# A Minibinder at the Strand Edge of a Rhodobacter Thioesterase Domain

The target was a thioesterase domain-containing protein from an unclassified Rhodobacter.

Target sequence: MAGIVYYANYLKFIERARSAFVRNLGIDQNDLRKRHGTIFAVRKVVADYLKPAIFEDQLTVVTSPQSVTSARLILNQDVMRRDMLLFRAEVTLVYLSPSGRPLRLPSAVLAAATVGAVKLAGTI

Starting binder, 71 residues: SNVVEIRRTVDDYEVEVEIDTERMVIVIRLRNLKNGDHLSIVLEFYRENPMTPEELEEEAEEIVRTFLRLQ

Predicted complex (target, then binder):
């Protein structure tokens, strides 16, 4: 166990990167929650754990759109140590009402299909 | 068998965990009992760093705790 970072830490790191990606689209999630009570929720994560990270590794999350529909935003999130791929996830996001019902994605999200990858550097 | 199945309720969530120790795969399903929202997590581990069944269970527990805290 010494020096090995738990798998859940990758999930926390990519969650921060997703927040940055959505903000980069011009979406203020806090404002949406306050005004409409709506949230973006993760519906599915399919991930490959390829190599372990070491405590205090300097890593980059590369987040890119894989597909965008009116109902779902699917992102690819790669965690890199320089050029080495450590972890790869396909993440499905949905937009939910206060009661938890699926809503049509905001129009700003539909533009995600044309944006490039967004990088977030950090320490795990 | 090579499959460990765990089902329990934590707070307002039904939690199902399946661990296939031969394929090195963890499947976690969370369902919010109040509104029916659900999440599926499928994790595949490469054999370069094999994990024991006990290590896989510990990882699954930490993942569940992480997602429930984020909710």

The site centred on a target strand running from Ala41 to Tyr49, with a loop beyond it and a helix bearing Tyr7, Ala8, Leu11 and Lys12. The binder paired its fourth strand with that strand and laid its helix against the target's helix.

All structures and binding effects here were computed, not measured, and would need testing in the laboratory. Each round made one or more swaps in the best design so far, called the parent.

## Round 1: N35T

Taken alone, the N35T variant was predicted to bind about as tightly as the parent. Asn35, in a binder loop, only grazed the target's Ser99 and Gly100, as did threonine. Neither small polar side chain seemed to contribute much at this margin, and Asn35 stayed.

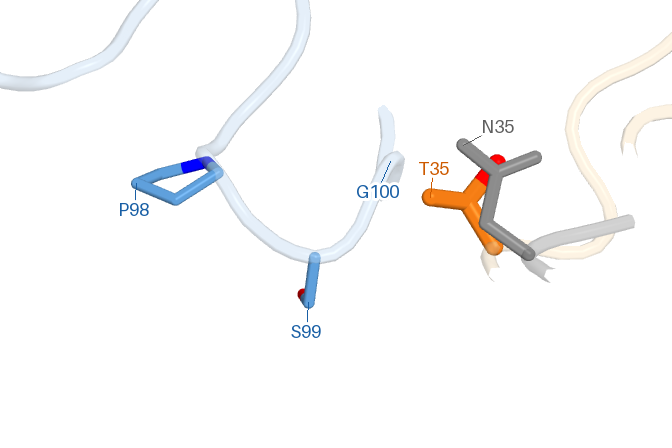
N35T beside the target's Pro98, Ser99 and Gly100, with the old side chain gray, the new one orange and target residues blue. Each close-up shows one of several predicted models, with close polar atoms joined by dashes; some don't hold up in repeat predictions, and the text doesn't count them.

## Round 2: E59D and I63R

Against the parent, the E59D/I63R variant lost heavily on predicted affinity. In the binder's helix, Glu59 had rested on the target's Tyr7 and hydrogen-bonded to its backbone, while Ile63 lay against Ala8 and Leu11. The variant could not be placed reliably. Aspartate may have been too short, or arginine too large and charged for a nonpolar patch. The effects could not be separated, and both swaps were dropped.

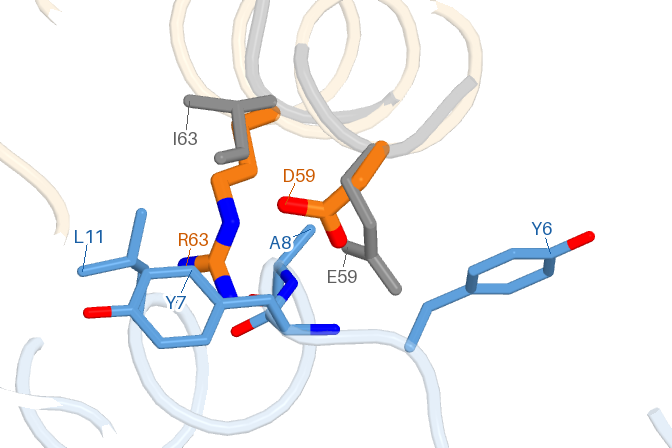
E59D and I63R laid onto the parent's pose, near the target's Tyr7, Ala8 and Leu11.

## Round 3: L43K

Carrying L43K, the binder formed a far weaker predicted interaction than the parent did. Leu43, in the pairing strand, had only brushed the target's Tyr7 and Ala47, yet lysine left no dependable binding geometry. Such light contacts hardly explained the loss; perhaps the charge disturbed the binder's own packing. Leucine was retained.

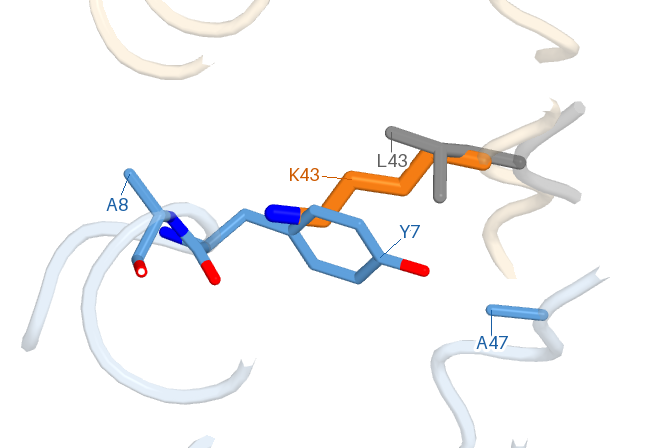
L43K superimposed on the parent's pose, near the target's Tyr7, Ala8 and Ala47.

## Round 4: D37F

On its own, D37F was expected to make binding much tighter than the parent's. Asp37, early in the pairing strand, had formed a salt bridge with the target's Arg43. Phenylalanine instead packed against Ala41, Arg43, Val94 and Leu96, and the binder's His38 gained a hydrogen bond to Arg43. This largely nonpolar patch probably suited an uncharged side chain better than a carboxylate, which is costly to strip of water. The variant became the parent.

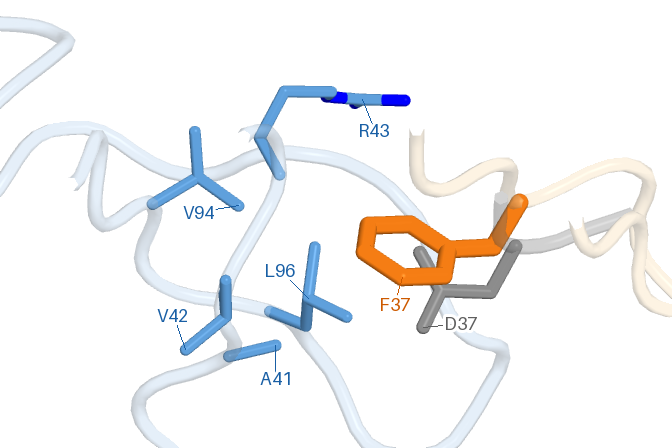
D37F among the target's Ala41, Val42, Arg43, Val94 and Leu96.

## Round 5: V42Y and F67L

Against the parent, the V42Y/F67L variant roughly tied on predicted affinity. Tyrosine preserved the backbone hydrogen bonds from binder position 42 to the target's Val45 and Ala47, and added packing on its Lys44 and Val46. In the binder's helix, Phe67 had touched the target's Leu11, Val42 and Val45, whereas leucine made no lasting contact. A gain may have offset a loss, or neither mattered much. Neither swap was kept.

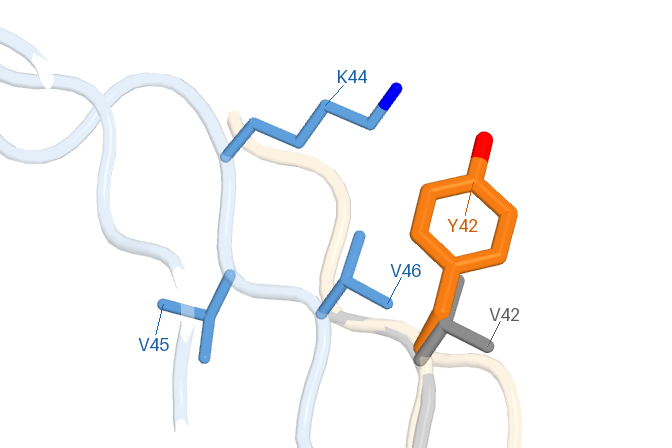
V42Y beside the target's Lys44, Val45 and Val46.

## Round 6: S40T

Carrying S40T, the binder formed a stronger modelled interaction than the parent did. Serine and threonine made the same backbone hydrogen bonds to the target's Arg43 and Val45, so the contacts did not explain the gain. Threonine's branched side chain favors strand geometry and may have steadied the pairing. The swap was carried forward.

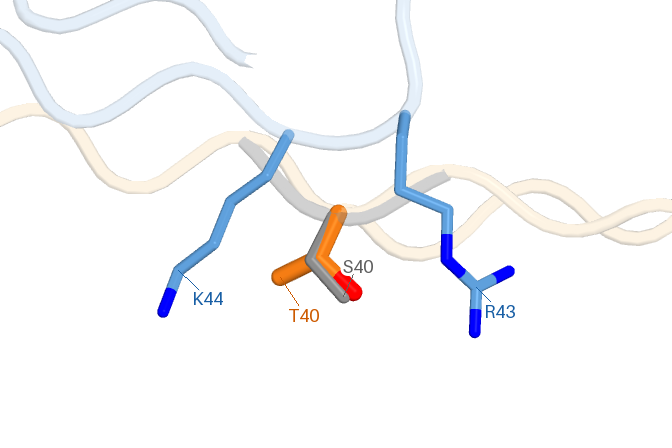
S40T near the target's Arg43 and Lys44.

## Round 7: L39W

Taken alone, the L39W variant was predicted to bind far less tightly than the parent. The binder's strand residue Leu39 had nestled against the target's Val42, Arg43 and Lys44. Tryptophan touched only Val42, packing on it and hydrogen-bonding to its backbone, and the binder's Met51 lost contact with the target's Tyr7. The rigid indole was probably too bulky to sit between the partners without shifting them. It was discarded.

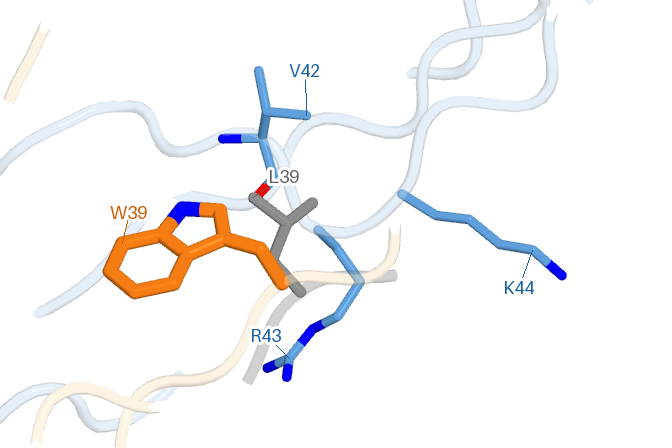
L39W beside the target's Val42, Arg43 and Lys44.

## Round 8: V42P and Y46F

Against the parent, the V42P/Y46F variant lost by a wide margin on computed affinity. The binder's Val42 had paired with the target's Val45 and Ala47, and its loop residue Tyr46 had paired with Tyr49 and leaned on Leu50. No trustworthy complex emerged. Proline lacks a backbone amide hydrogen and distorts strands, making it the likelier cause, although it was not tested alone. Both swaps were set aside.

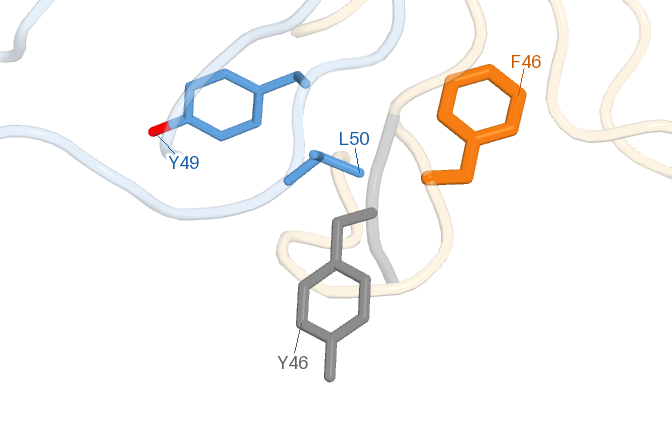
Y46F laid onto the parent's pose, beside the target's Tyr49 and Leu50.

## Round 9: Y46I

Carrying Y46I, the binder formed a weaker predicted interaction than the parent did. Like tyrosine, isoleucine bonded backbone to backbone with the target's Tyr49 and packed on Leu50, so the contacts offered no clear reason. A shorter, branched, wholly nonpolar side chain may have fitted this loop position less well. Tyrosine stayed.

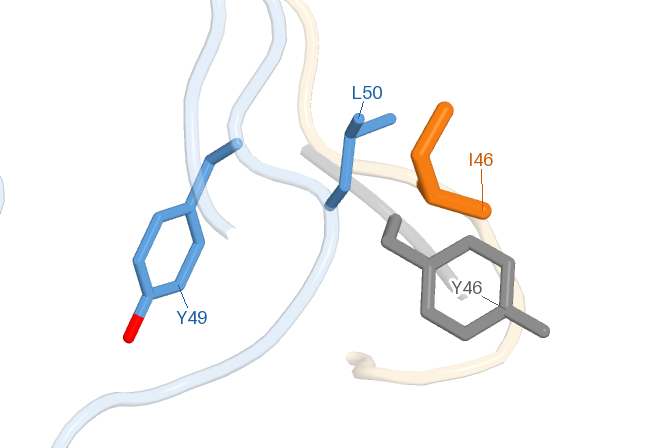
Y46I next to the target's Tyr49 and Leu50.

## Round 10: I63V

By itself, I63V was expected to leave binding about as tight as the parent's. From the binder's helix, valine reached the same target residues as isoleucine, Ala8 and Leu11. The patch apparently accepted either branched hydrocarbon, and Ile63 was retained.

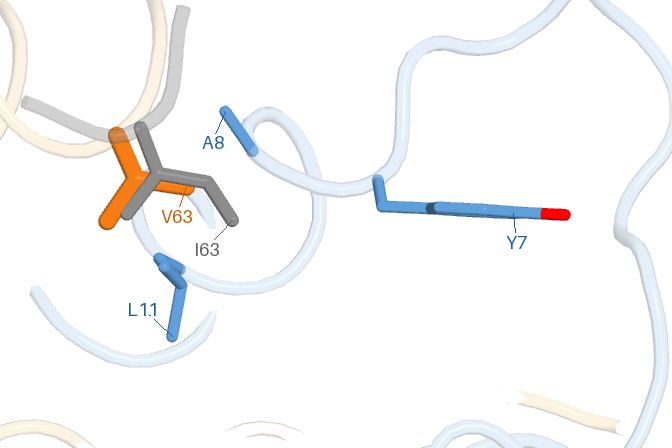
I63V facing the target's Tyr7, Ala8 and Leu11.

## Round 11: H38S

Against the parent, the H38S variant drew about level on predicted affinity. Serine reproduced this strand position's hydrogen bonding to the target's Arg43, including the bond made through the binder's backbone. The imidazole ring thus seemed dispensable, but the parent kept His38.

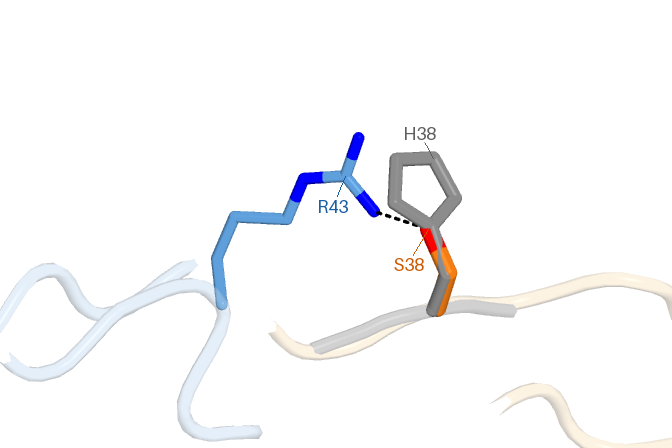
H38S beside the target's Arg43.

## Round 12: F67Y

Carrying F67Y, the binder formed a weaker modelled interaction than the parent did. In this parent, Phe67 only skimmed the target's Val42, while tyrosine packed on Leu11. The target's Tyr7 gained contact with the binder's Ile63 but lost it with Met51. A hydroxyl among nonpolar groups may have been costly and nudged the binder's helix. The swap was not kept.

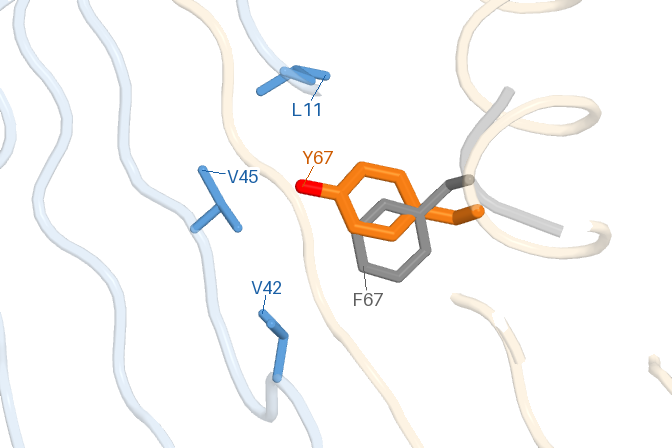
F67Y near the target's Leu11, Val42 and Val45.

## Round 13: E44K

Taken alone, the E44K variant was predicted to bind more tightly than the parent. The binder's strand residue Glu44 had placed a negative charge near the target's Asp48. Lysine removed that repulsion, the probable source of the gain, and kept the backbone pairing with Ala47 and Tyr49.

Nearby, the binder's Tyr46 gained packing and a hydrogen bond with Asp48, and its Glu48 formed a salt bridge with the target's Lys51. At the strand's other end, Phe37 lost touch with the target's Arg43 and Val94, and His38 gave up a hydrogen bond to Arg43. This variant became the parent.

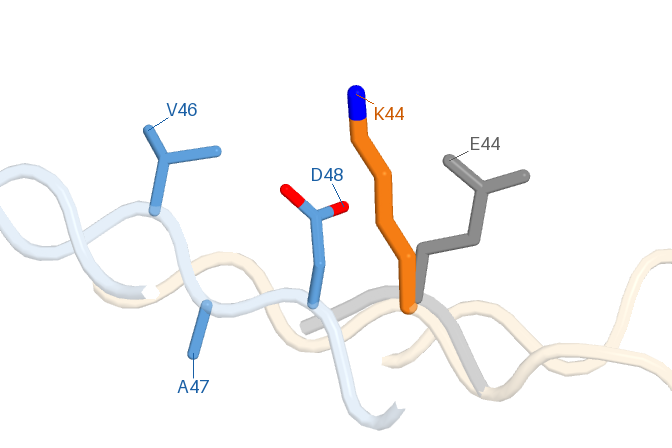
E44K beside the target's Val46, Ala47 and Asp48.

## Round 14: F37A

Against the parent, the F37A variant approximately tied on computed affinity. Phe37 had covered the target's Ala41 and Leu96; alanine scarcely reached Leu96, though the binder's Asn35 settled against the target's Gly100. The large gain in round 4 may therefore have owed more to removing aspartate than to adding a ring, although the parents differed. Phenylalanine stayed.

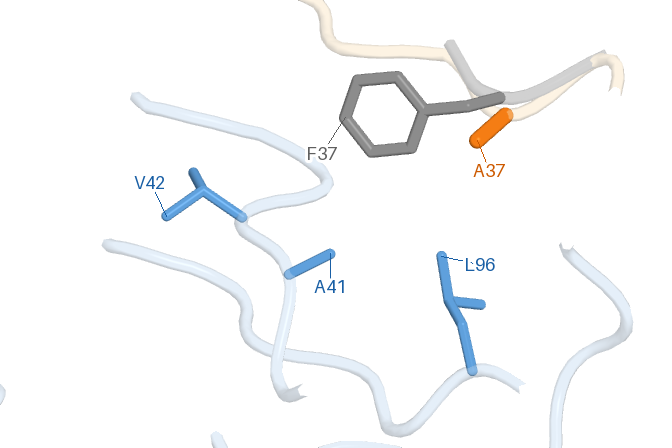
F37A near the target's Ala41, Val42 and Leu96.

## Round 15: V42I and Y46L

Carrying V42I and Y46L, the binder formed a weaker predicted interaction than the parent did. Isoleucine kept valine's backbone pairing and its contact with the target's Val46. Leucine still touched Leu50 but lost tyrosine's hydrogen bonds and packing with Asp48 and Tyr49. The binder's Lys44 gained contact with Asp48, while its Glu48 and Asn49 lost their hold on the target's Lys51, and Asn49 on Pro52 too. This pointed toward Y46L without isolating it. Both swaps were dropped.

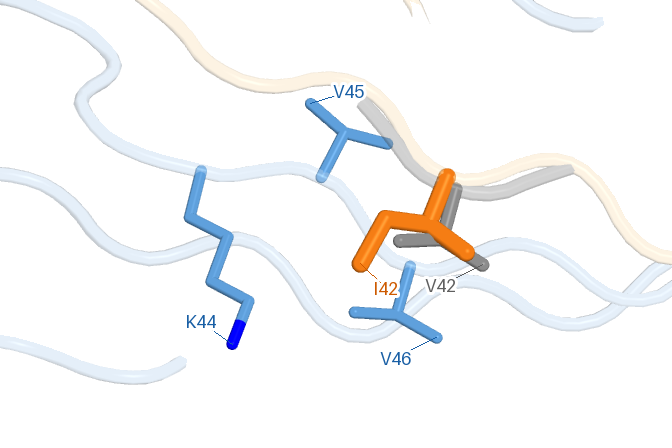
V42I beside the target's Lys44, Val45 and Val46.

## Round 16: L39Q and I41L

Taken together, L39Q and I41L were predicted to make binding tighter than the parent's. In the pairing strand, glutamine traded Leu39's packing for a hydrogen bond to the backbone of the target's Val42. Tryptophan had made such a bond too, but glutamine is slimmer and more flexible. Leu41 packed on the target's Val45, which isoleucine had hardly reached.

The binder's Phe37 also gained contact with the target's Val42 and Arg43, and Asn35 with Gly100, while Glu59 lost a hydrogen bond to Ala8 and Ile63 drew away from Leu11. Neither swap could be credited alone, and both were carried forward.

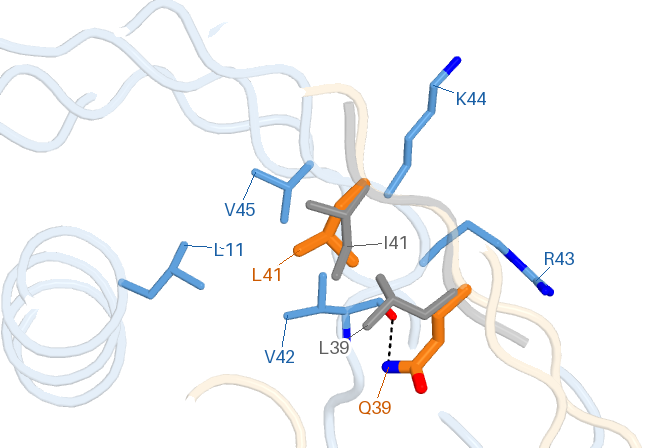
L39Q and I41L near the target's Leu11, Val42, Arg43, Lys44 and Val45.

## Round 17: K44R

Against the parent, the K44R variant came out about even on predicted affinity. Arginine kept the backbone pairing with the target's Ala47 and Tyr49 and added a salt bridge to Asp48. Avoiding repulsion apparently mattered more here than forming an ion pair. The binder kept Lys44.

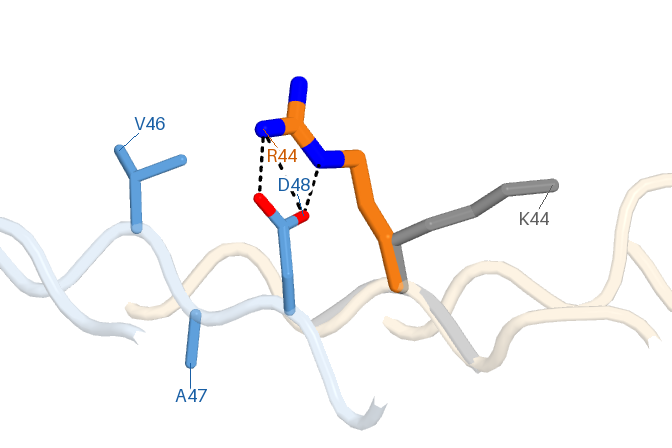
K44R beside the target's Val46, Ala47 and Asp48.

## Round 18: Y46R

Carrying Y46R, the binder formed a modelled interaction that roughly matched the parent's. Arginine retained the backbone bond to the target's Tyr49 and packing on Leu50, but lost tyrosine's other contacts with Asp48 and Tyr49. The binder's Glu48 and Asn49 also shed contacts. Those losses did not explain a tie; perhaps a long side chain with a polar tip served where isoleucine had not. Tyrosine remained.

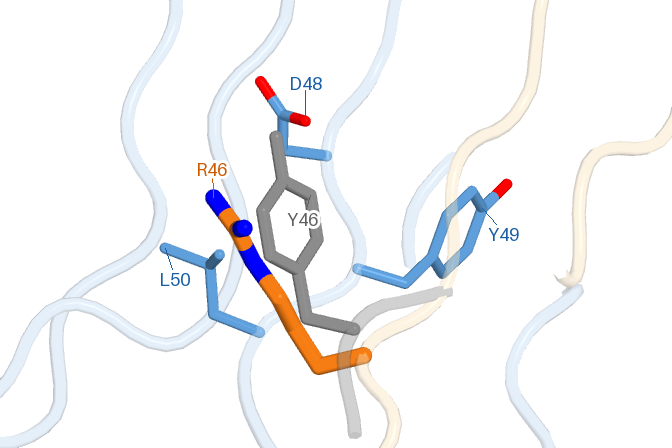
Y46R near the target's Asp48, Tyr49 and Leu50.

## What the target asks of a binder

The best design came from round 16 and carried D37F, L39Q, S40T, I41L and E44K. It had a confidently modelled interface and was predicted to bind far better than the starting binder.

Final sequence: SNVVEIRRTVDDYEVEVEIDTERMVIVIRLRNLKNGFHQTLVLKFYRENPMTPEELEEEAEEIVRTFLRLQ

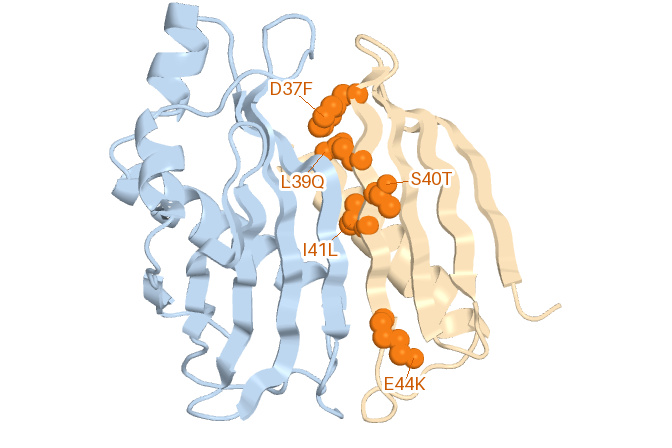
The final complex, with the target pale blue, the binder pale orange and side chains that differ from the start as orange spheres.

The predictions favored a continuous strand pairing, in which the backbone of binder positions 38, 40, 42, 44 and 46 engaged the target from Arg43 to Tyr49. Along this stretch they preferred a nonpolar residue at binder position 37, threonine at 40, glutamine at 39 together with leucine at 41, and lysine or arginine at 44, near the target's Asp48. Tyrosine or arginine suited position 46. On the binder's helix, they supported isoleucine or valine at 63 and phenylalanine over tyrosine at 67, facing the nonpolar surface around the target's Ala8 and Leu11. Positions 35 and 38 tolerated the small polar replacements tried.

The predictions disfavored acidic residues at binder positions 37 and 44, tryptophan at 39, lysine at 43 and isoleucine at 46. Proline at 42, leucine at 46, aspartate at 59 and arginine at 63 also warranted caution, though each was tested only alongside another swap.